User: A proline on a helix of the target, a DUF1330 domain-containing protein from Pseudomonadota, sits among several side chains of this nanobody. How do changes to the nanobody affect the pairing?

Target: MSKGYWIVRVSVTNPEGYPAYLQAAKPAFEKYGAHFVVRGGQYECMEGTARERNVVVEFADLATANACYQSPEYQAAKAVRQRHAEADFVIIEGA

Starting nanobody: QVQLVESGGRLVQTGGSLRLSCAASGDLSGVFMLGWFRQAPGKEREFVAAIWVASTTTYYADSVAGRFTISRDNAKNTVALQMNSLKPEDTAIYYCAAYVDDLSTTKFIYWGQGTQVTVSS

This is the structural model for those sequences.
Amino acid sequence: MSKGYWIVRVSVTNPEGYPAYLQAAKPAFEKYGAHFVVRGGQYECMEGTARERNVVVEFADLATANACYQSPEYQAAKAVRQRHAEADFVIIEGA
Amino acid sequence: QVQLVESGGRLVQTGGSLRLSCAASGDLSGVFMLGWFRQAPGKEREFVAAIWVASTTTYYADSVAGRFTISRDNAKNTVALQMNSLKPEDTAIYYCAAYVDDLSTTKFIYWGQGTQVTVSS
């Protein structure tokens, strides 16, 4: 069964509040077995535009990736994130 | 663990300049932003400035924009705050901060012990 992925590109708009999102999201990642493949590492924008923080999260399958996003735990964290950051957020099936 | 050590705080006159420095050490692999906060007597700790580790993007509180400049030296793992046109209301303890996000952390921001800046009239 193919893995499921979050591909998320983030610009923090309020550095003061962003840590609260990280704290709030942790229970969802633990519950759904999130495995961070990319977590804000060094990057180079080769074409187009890039945001400052780039994250790739691997889940057991697409259904699990979607369930994590839709969970009450993550939706609460999302509300915090949206006050302090802008994001392009894609959930996608792996190869 | 991230360890942060600030230096450079002292007494200066209104209109003067001062440069603070912060040395970061320990496991820095999860650090994605570095910054400065301050706490004046009787007030809550407030944001001053931040800089991304992986880019050149910086942030400033409105109260310091145009007067303060944050910078970093990756070779020395240091972050600095250049403070110009200092005012009495800039008097505070200045804290270096590291924003951390890794798999094992239960703490997403680390603080230094602080360095005192006093601006006399």

Expert: Every structure here is modeled and every binding outcome is a prediction, not a measurement. Numbering runs sequentially along each chain, without an antibody scheme. That proline is the target's Pro15, in a site spanning helix, strand and loop residues. Each candidate is compared with the baseline, the best design so far.

User: What happens on changing the binder's phenylalanine 32 to leucine, in CDR1?

Expert: That is predicted to impair binding. Phe32 rests against the target's Tyr18 and Leu22; leucine keeps Tyr18 but trades Leu22 for Arg53. Binder Tyr99 also loses its hydrogen bond to the target's Pro15 backbone. A ring may cover this helix better.

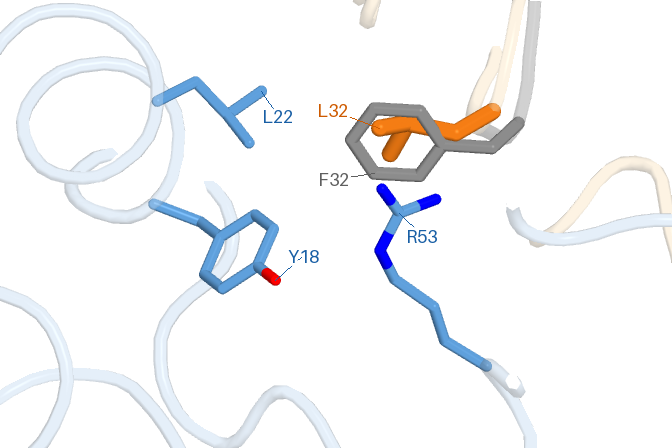
Phenylalanine 32 to leucine beside Tyr18, Leu22 and Arg53, with the old side chain gray, the new one orange and target residues blue. Dashes in these pictures mark polar contacts in a single prediction; the text counts only contacts that most of the models share.

User: And tryptophan 52 to asparagine with tyrosine 59 to tryptophan, in CDR2?

Expert: The pair is predicted to diminish binding. Trp59 preserves the tyrosine's contacts, but little Asn52 keeps only target Glu52, giving up Val12 and Arg53. Binder Thr57 loses its hydrogen bond to Glu52, and Asp101 its salt bridge to target Arg39. I suspect position 52, though neither change is isolated.

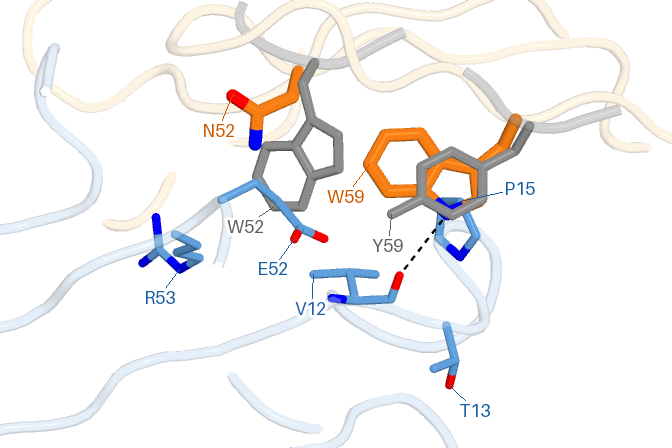
Tryptophan 52 to asparagine and tyrosine 59 to tryptophan, near target Val12, Pro15, Glu52 and Arg53.

User: What about alanine 50 to isoleucine?

Expert: It is predicted to impair binding severely, and no reliable bound arrangement emerges. Ala50, in CDR2, lies directly against the target's Pro15, so there is probably no room for a larger, branched side chain.

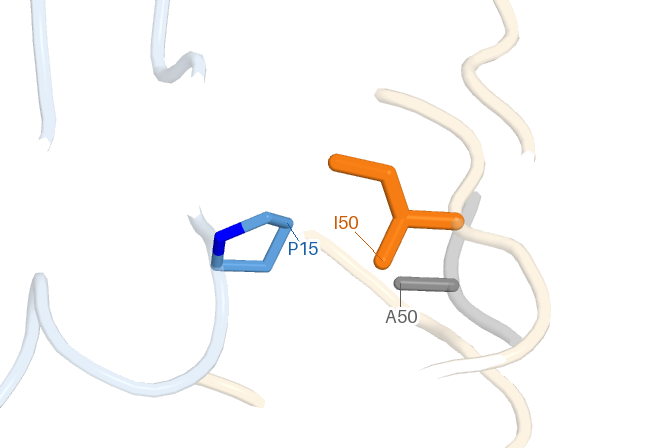
Alanine 50 to isoleucine beside target Pro15.

User: Suppose phenylalanine 32 to leucine comes with alanine 54 to serine.

Expert: This candidate is predicted to diminish binding. Leu32 again lets go of target Leu22. Ser54, in CDR2, hydrogen-bonds to the target's Glu52 backbone and keeps Tyr43 but loses Gln42. The new bond apparently cannot rescue the leucine.

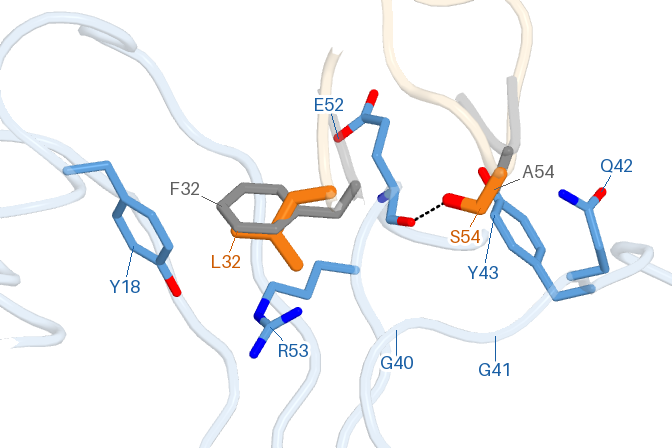
Alanine 54 to serine and phenylalanine 32 to leucine, with target Tyr18, Gln42, Tyr43, Glu52 and Arg53.

User: In CDR3, how do threonine 106 to aspartate and phenylalanine 108 to leucine fare?

Expert: Together they are predicted to impair binding. Thr106 only grazes the target, whereas aspartate forms a salt bridge with its Lys26. Leu108 keeps target Gln23 but swaps Leu22 for Pro19. Losing the ring may outweigh the charge pair, but the effects cannot be separated.

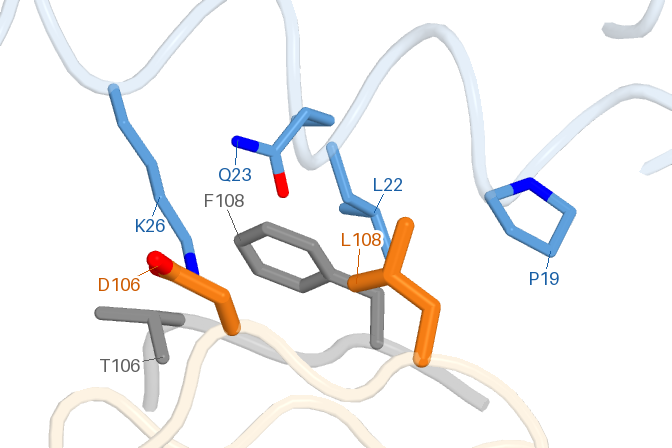
Phenylalanine 108 to leucine and threonine 106 to aspartate, facing target Pro19, Leu22, Gln23 and Lys26.

User: What does serine 55 to arginine do?

Expert: The change is predicted to diminish binding. Serine, in CDR2, hardly reaches target Tyr43 and Glu52, while arginine leans on Tyr43 and hydrogen-bonds to it. These added contacts do not explain the loss.

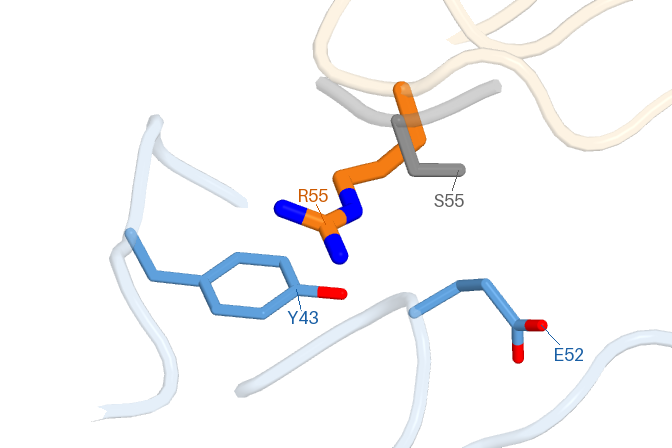
Serine 55 to arginine near target Tyr43 and Glu52.

User: How about phenylalanine 32 to tyrosine with threonine 106 to aspartate?

Expert: This pair is predicted to improve binding and becomes the baseline. Tyr32 retains a ring against target Tyr18 and Leu22, and Asp106 again pairs with Lys26. Binder Leu103 gains contact with that lysine, while Ala50 slips off Pro15. Adding the salt bridge while keeping the rings plausibly helps, though neither change earns sole credit.

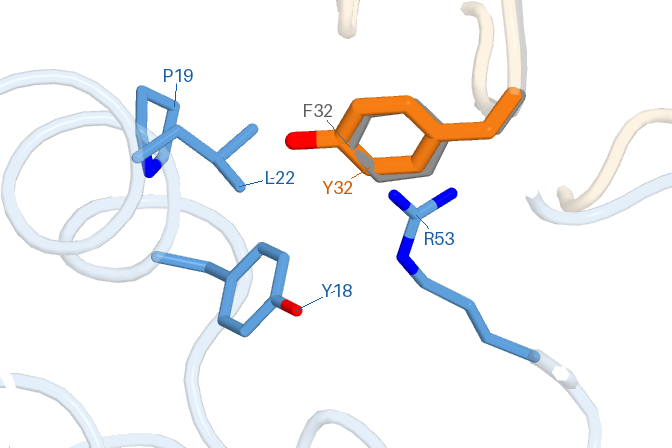
Phenylalanine 32 to tyrosine among target Tyr18, Pro19, Leu22 and Arg53.

User: And tyrosine 99 to lysine, in CDR3?

Expert: Lysine is predicted to diminish binding sharply, leaving no trustworthy model of the complex. Tyr99 covers the target's Pro15 and Pro19 and hydrogen-bonds to the Pro15 backbone. A flexible, charged chain seems ill suited to those nonpolar rings.

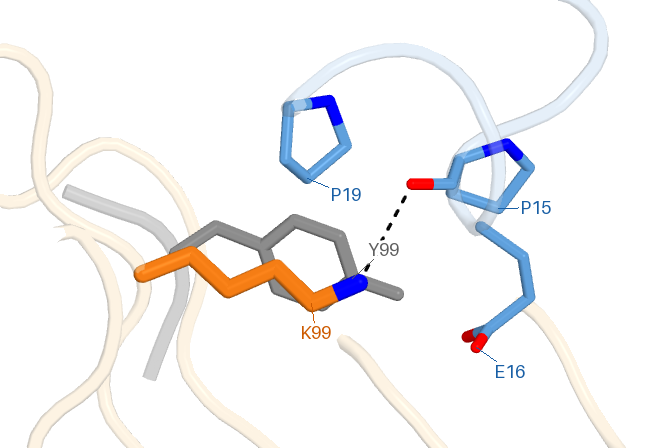
Tyrosine 99 to lysine beside target Pro15, Glu16 and Pro19.

User: What comes of leucine 103 to tyrosine in the same loop?

Expert: It is predicted to leave binding essentially unchanged, so Leu103 stays. Both residues touch target Lys26, Phe29 and Phe36 and make a backbone hydrogen bond to Lys26. Tyrosine also reaches Leu22, but leucine seems to cover this hydrophobic patch adequately.

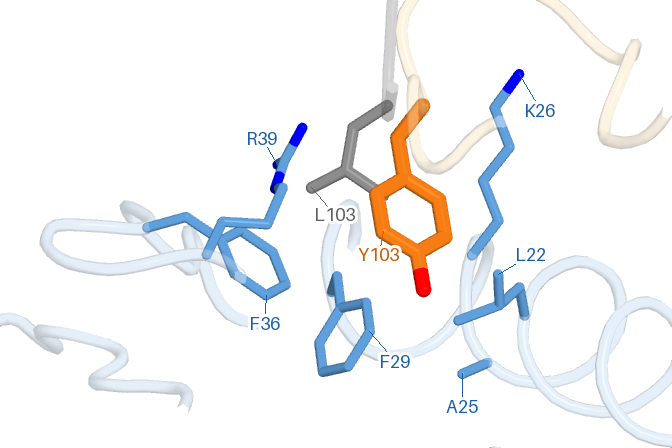
Leucine 103 to tyrosine among target Leu22, Lys26, Phe29 and Phe36.

User: What if we combine tyrosine 99 to phenylalanine and phenylalanine 108 to tyrosine?

Expert: The combination is predicted to boost binding, and both changes enter the baseline. Phe99 still covers both target prolines, without the hydrogen bond, and Tyr108 keeps Leu22 and Gln23. Binder Phe37, Ser55 and Ile109 gain contact with target Glu16, Tyr43 and Pro19 respectively, while Leu103 stops pressing against Lys26. The gain may reflect a subtle reseating of the nanobody.

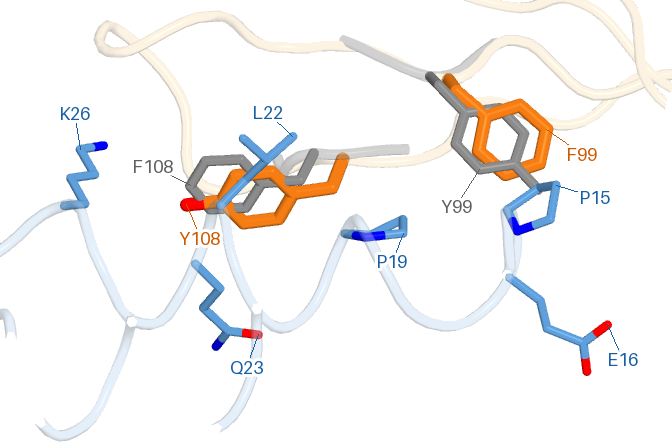
Phenylalanine 108 to tyrosine and tyrosine 99 to phenylalanine, along target Pro15, Pro19, Leu22 and Gln23.

User: How does tryptophan 52 to lysine with threonine 105 to arginine turn out?

Expert: It is predicted to impair binding greatly. Lys52 keeps target Val12 and Glu52 but loses Arg53, whose positive charge may repel it. Binder Thr57 loses its hydrogen bond, and Ala54 leaves target Tyr43. Arg105, in CDR3, preserves the backbone bond to target Lys26 but brings a like charge near it. Either change could contribute.

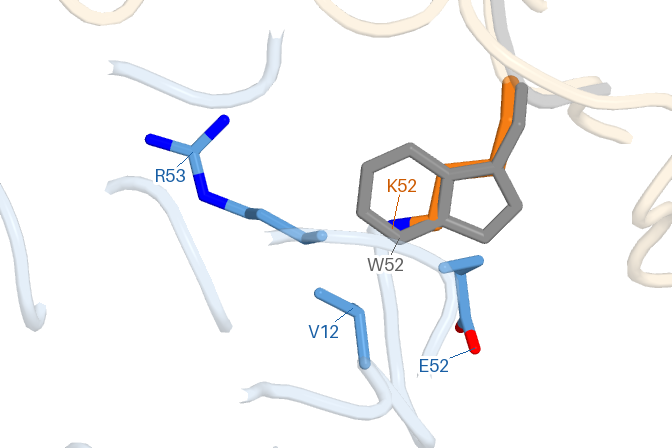
Tryptophan 52 to lysine against target Val12, Glu52 and Arg53.

User: And the binder's valine 53 to arginine with phenylalanine 99 to isoleucine?

Expert: They are predicted to diminish binding substantially. Val53 only brushes target Gln42, and arginine finds no lasting partner. Ile99 scarcely reaches the prolines that phenylalanine covers. That suggests a flat ring matters at 99, although the arginine may share responsibility.

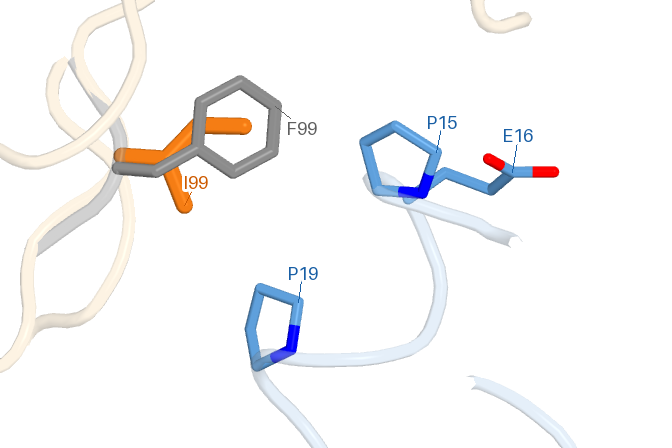
Phenylalanine 99 to isoleucine near target Pro15, Glu16 and Pro19.

User: What about alanine 54 to tyrosine?

Expert: This change is predicted to improve binding and is carried into the baseline. Tyrosine keeps the target's Gln42 and Tyr43 and extends to Gly41, while binder Ser55 loses Tyr43. Glycine leaves the loop backbone exposed, which probably offers the ring a surface to lie on.

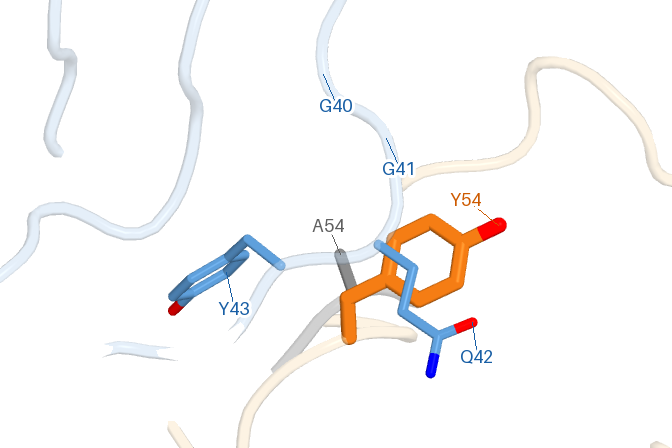
Alanine 54 to tyrosine along the target loop from Gly40 to Tyr43.

User: Does tyrosine 108 to leucine make a difference?

Expert: Binding is predicted to stay about level, and Tyr108 remains. Leucine holds target Pro19 and Gln23 but loses Leu22. Binder Phe99 also loses Pro15, and Leu103 its backbone bond to Lys26. Those losses hardly register, so a ring at 108 seems dispensable in this baseline.

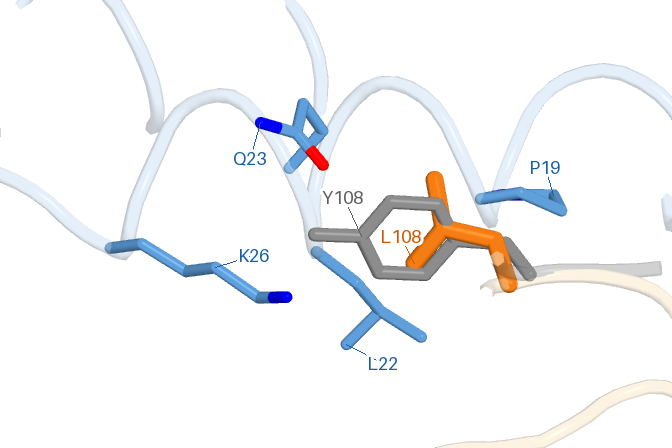
Tyrosine 108 to leucine facing target Pro19, Leu22, Gln23 and Lys26.

User: And tyrosine 59 to methionine?

Expert: Methionine is predicted to impair binding. It keeps target Thr13 and Pro15 but loses Val12, including the hydrogen bond to its backbone, which methionine's side chain cannot donate. That is a likely cost. Elsewhere, binder Tyr108 gains a hydrogen bond to target Lys26 as Leu103 loses its own.

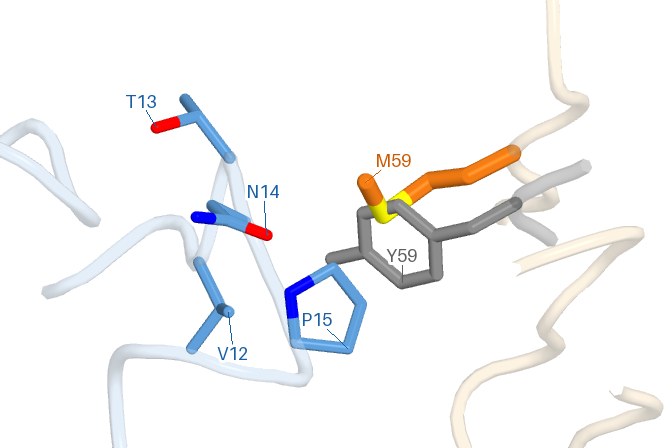
Tyrosine 59 to methionine beside target Val12, Thr13 and Pro15.

User: What follows from methionine 33 to leucine with aspartate 101 to tyrosine?

Expert: This candidate is predicted to diminish binding steeply. Leu33, in CDR1, retreats from target Pro15. Tyr101, in CDR3, gains target Phe29 and Phe36 but forfeits the salt bridges to Arg39 and Arg53. Leaving those arginines without an acidic partner is probably costly, though the leucine may add to it.

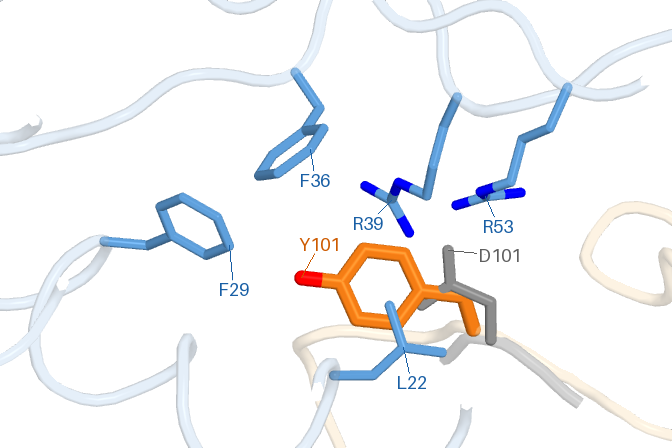
Aspartate 101 to tyrosine among target Leu22, Phe29, Phe36, Arg39 and Arg53.

User: How about tyrosine 54 to alanine with tyrosine 59 to isoleucine?

Expert: These changes are predicted to impair binding. Ala54 gives up target Gly41, undoing the earlier gain. Ile59 retains only Pro15, losing Thr13, Val12 and the hydrogen bond. That resembles the methionine result, though the reversal at 54 could itself explain the drop.

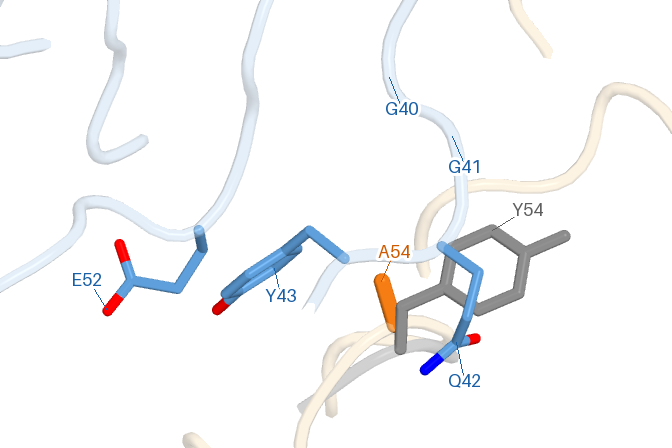
Tyrosine 54 to alanine beside target Gly41, Gln42 and Tyr43.

User: And tyrosine 54 to arginine with threonine 57 to lysine?

Expert: The pair is predicted to have little effect on binding, so the baseline stands. Arg54 keeps target Gly41 and Gln42 but loses Tyr43. Lys57 replaces threonine's hydrogen bond to target Glu52 with a salt bridge. A gain may offset a loss, or both changes may be neutral.

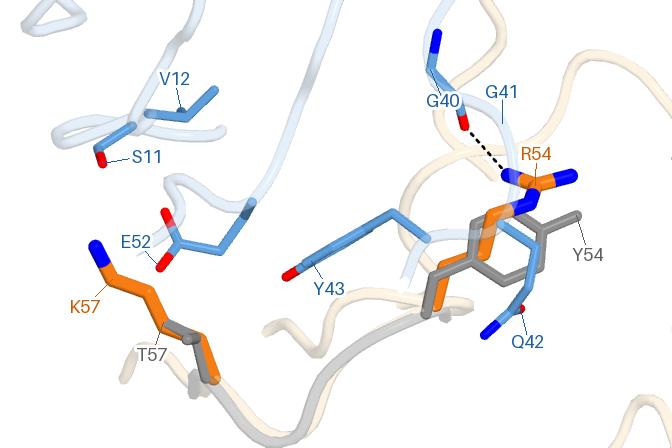
Tyrosine 54 to arginine and threonine 57 to lysine, near target Gly41, Gln42, Tyr43 and Glu52.

User: Which design comes out best overall?

Expert: The one carrying Tyr32, Tyr54, Phe99, Asp106 and Tyr108. Together these changes are predicted to improve binding greatly over the start, with a confidently modeled interface.

Final nanobody: QVQLVESGGRLVQTGGSLRLSCAASGDLSGVYMLGWFRQAPGKEREFVAAIWVYSTTTYYADSVAGRFTISRDNAKNTVALQMNSLKPEDTAIYYCAAFVDDLSTDKYIYWGQGTQVTVSS

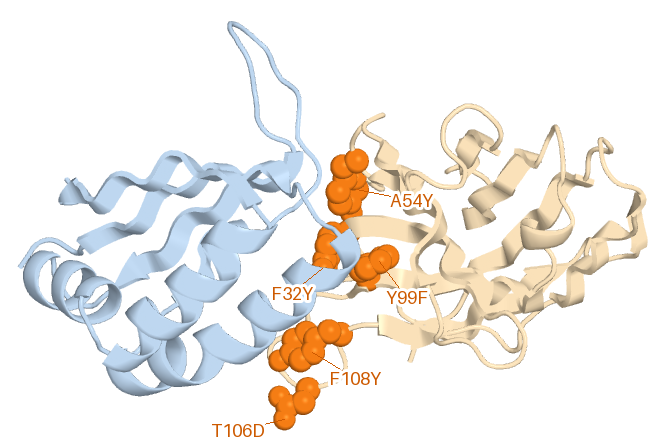
The final complex, with the target pale blue, the binder pale orange and the side chains that differ from the start as orange spheres.

User: So what does this target want from a binder?

Expert: The predictions favor rings along the target's helix: binder Phe99 over Pro15 and Pro19, and Tyr32 against Tyr18 and Leu22. Around Pro15, they favor a small residue at 50, with Met33 and framework Phe47 alongside. In CDR2, they favor Trp52 across target Val12, Glu52 and Arg53, a hydrogen-bonding ring at 59 for the Val12 backbone, and a side chain at 54 large enough to reach Gly41.

The favored design also matches charges, with binder Asp101 between target Arg39 and Arg53, Asp106 beside Lys26, and a polar partner at 57 for Glu52. Positions 103 and 108 accept leucine or tyrosine.

The predictions argue against bulk at 50, leucine at 32, arginine at 55, methionine at 59 and lysine at 99. Replacing Trp52 or Asp101 also looks risky, although that evidence comes only from paired changes.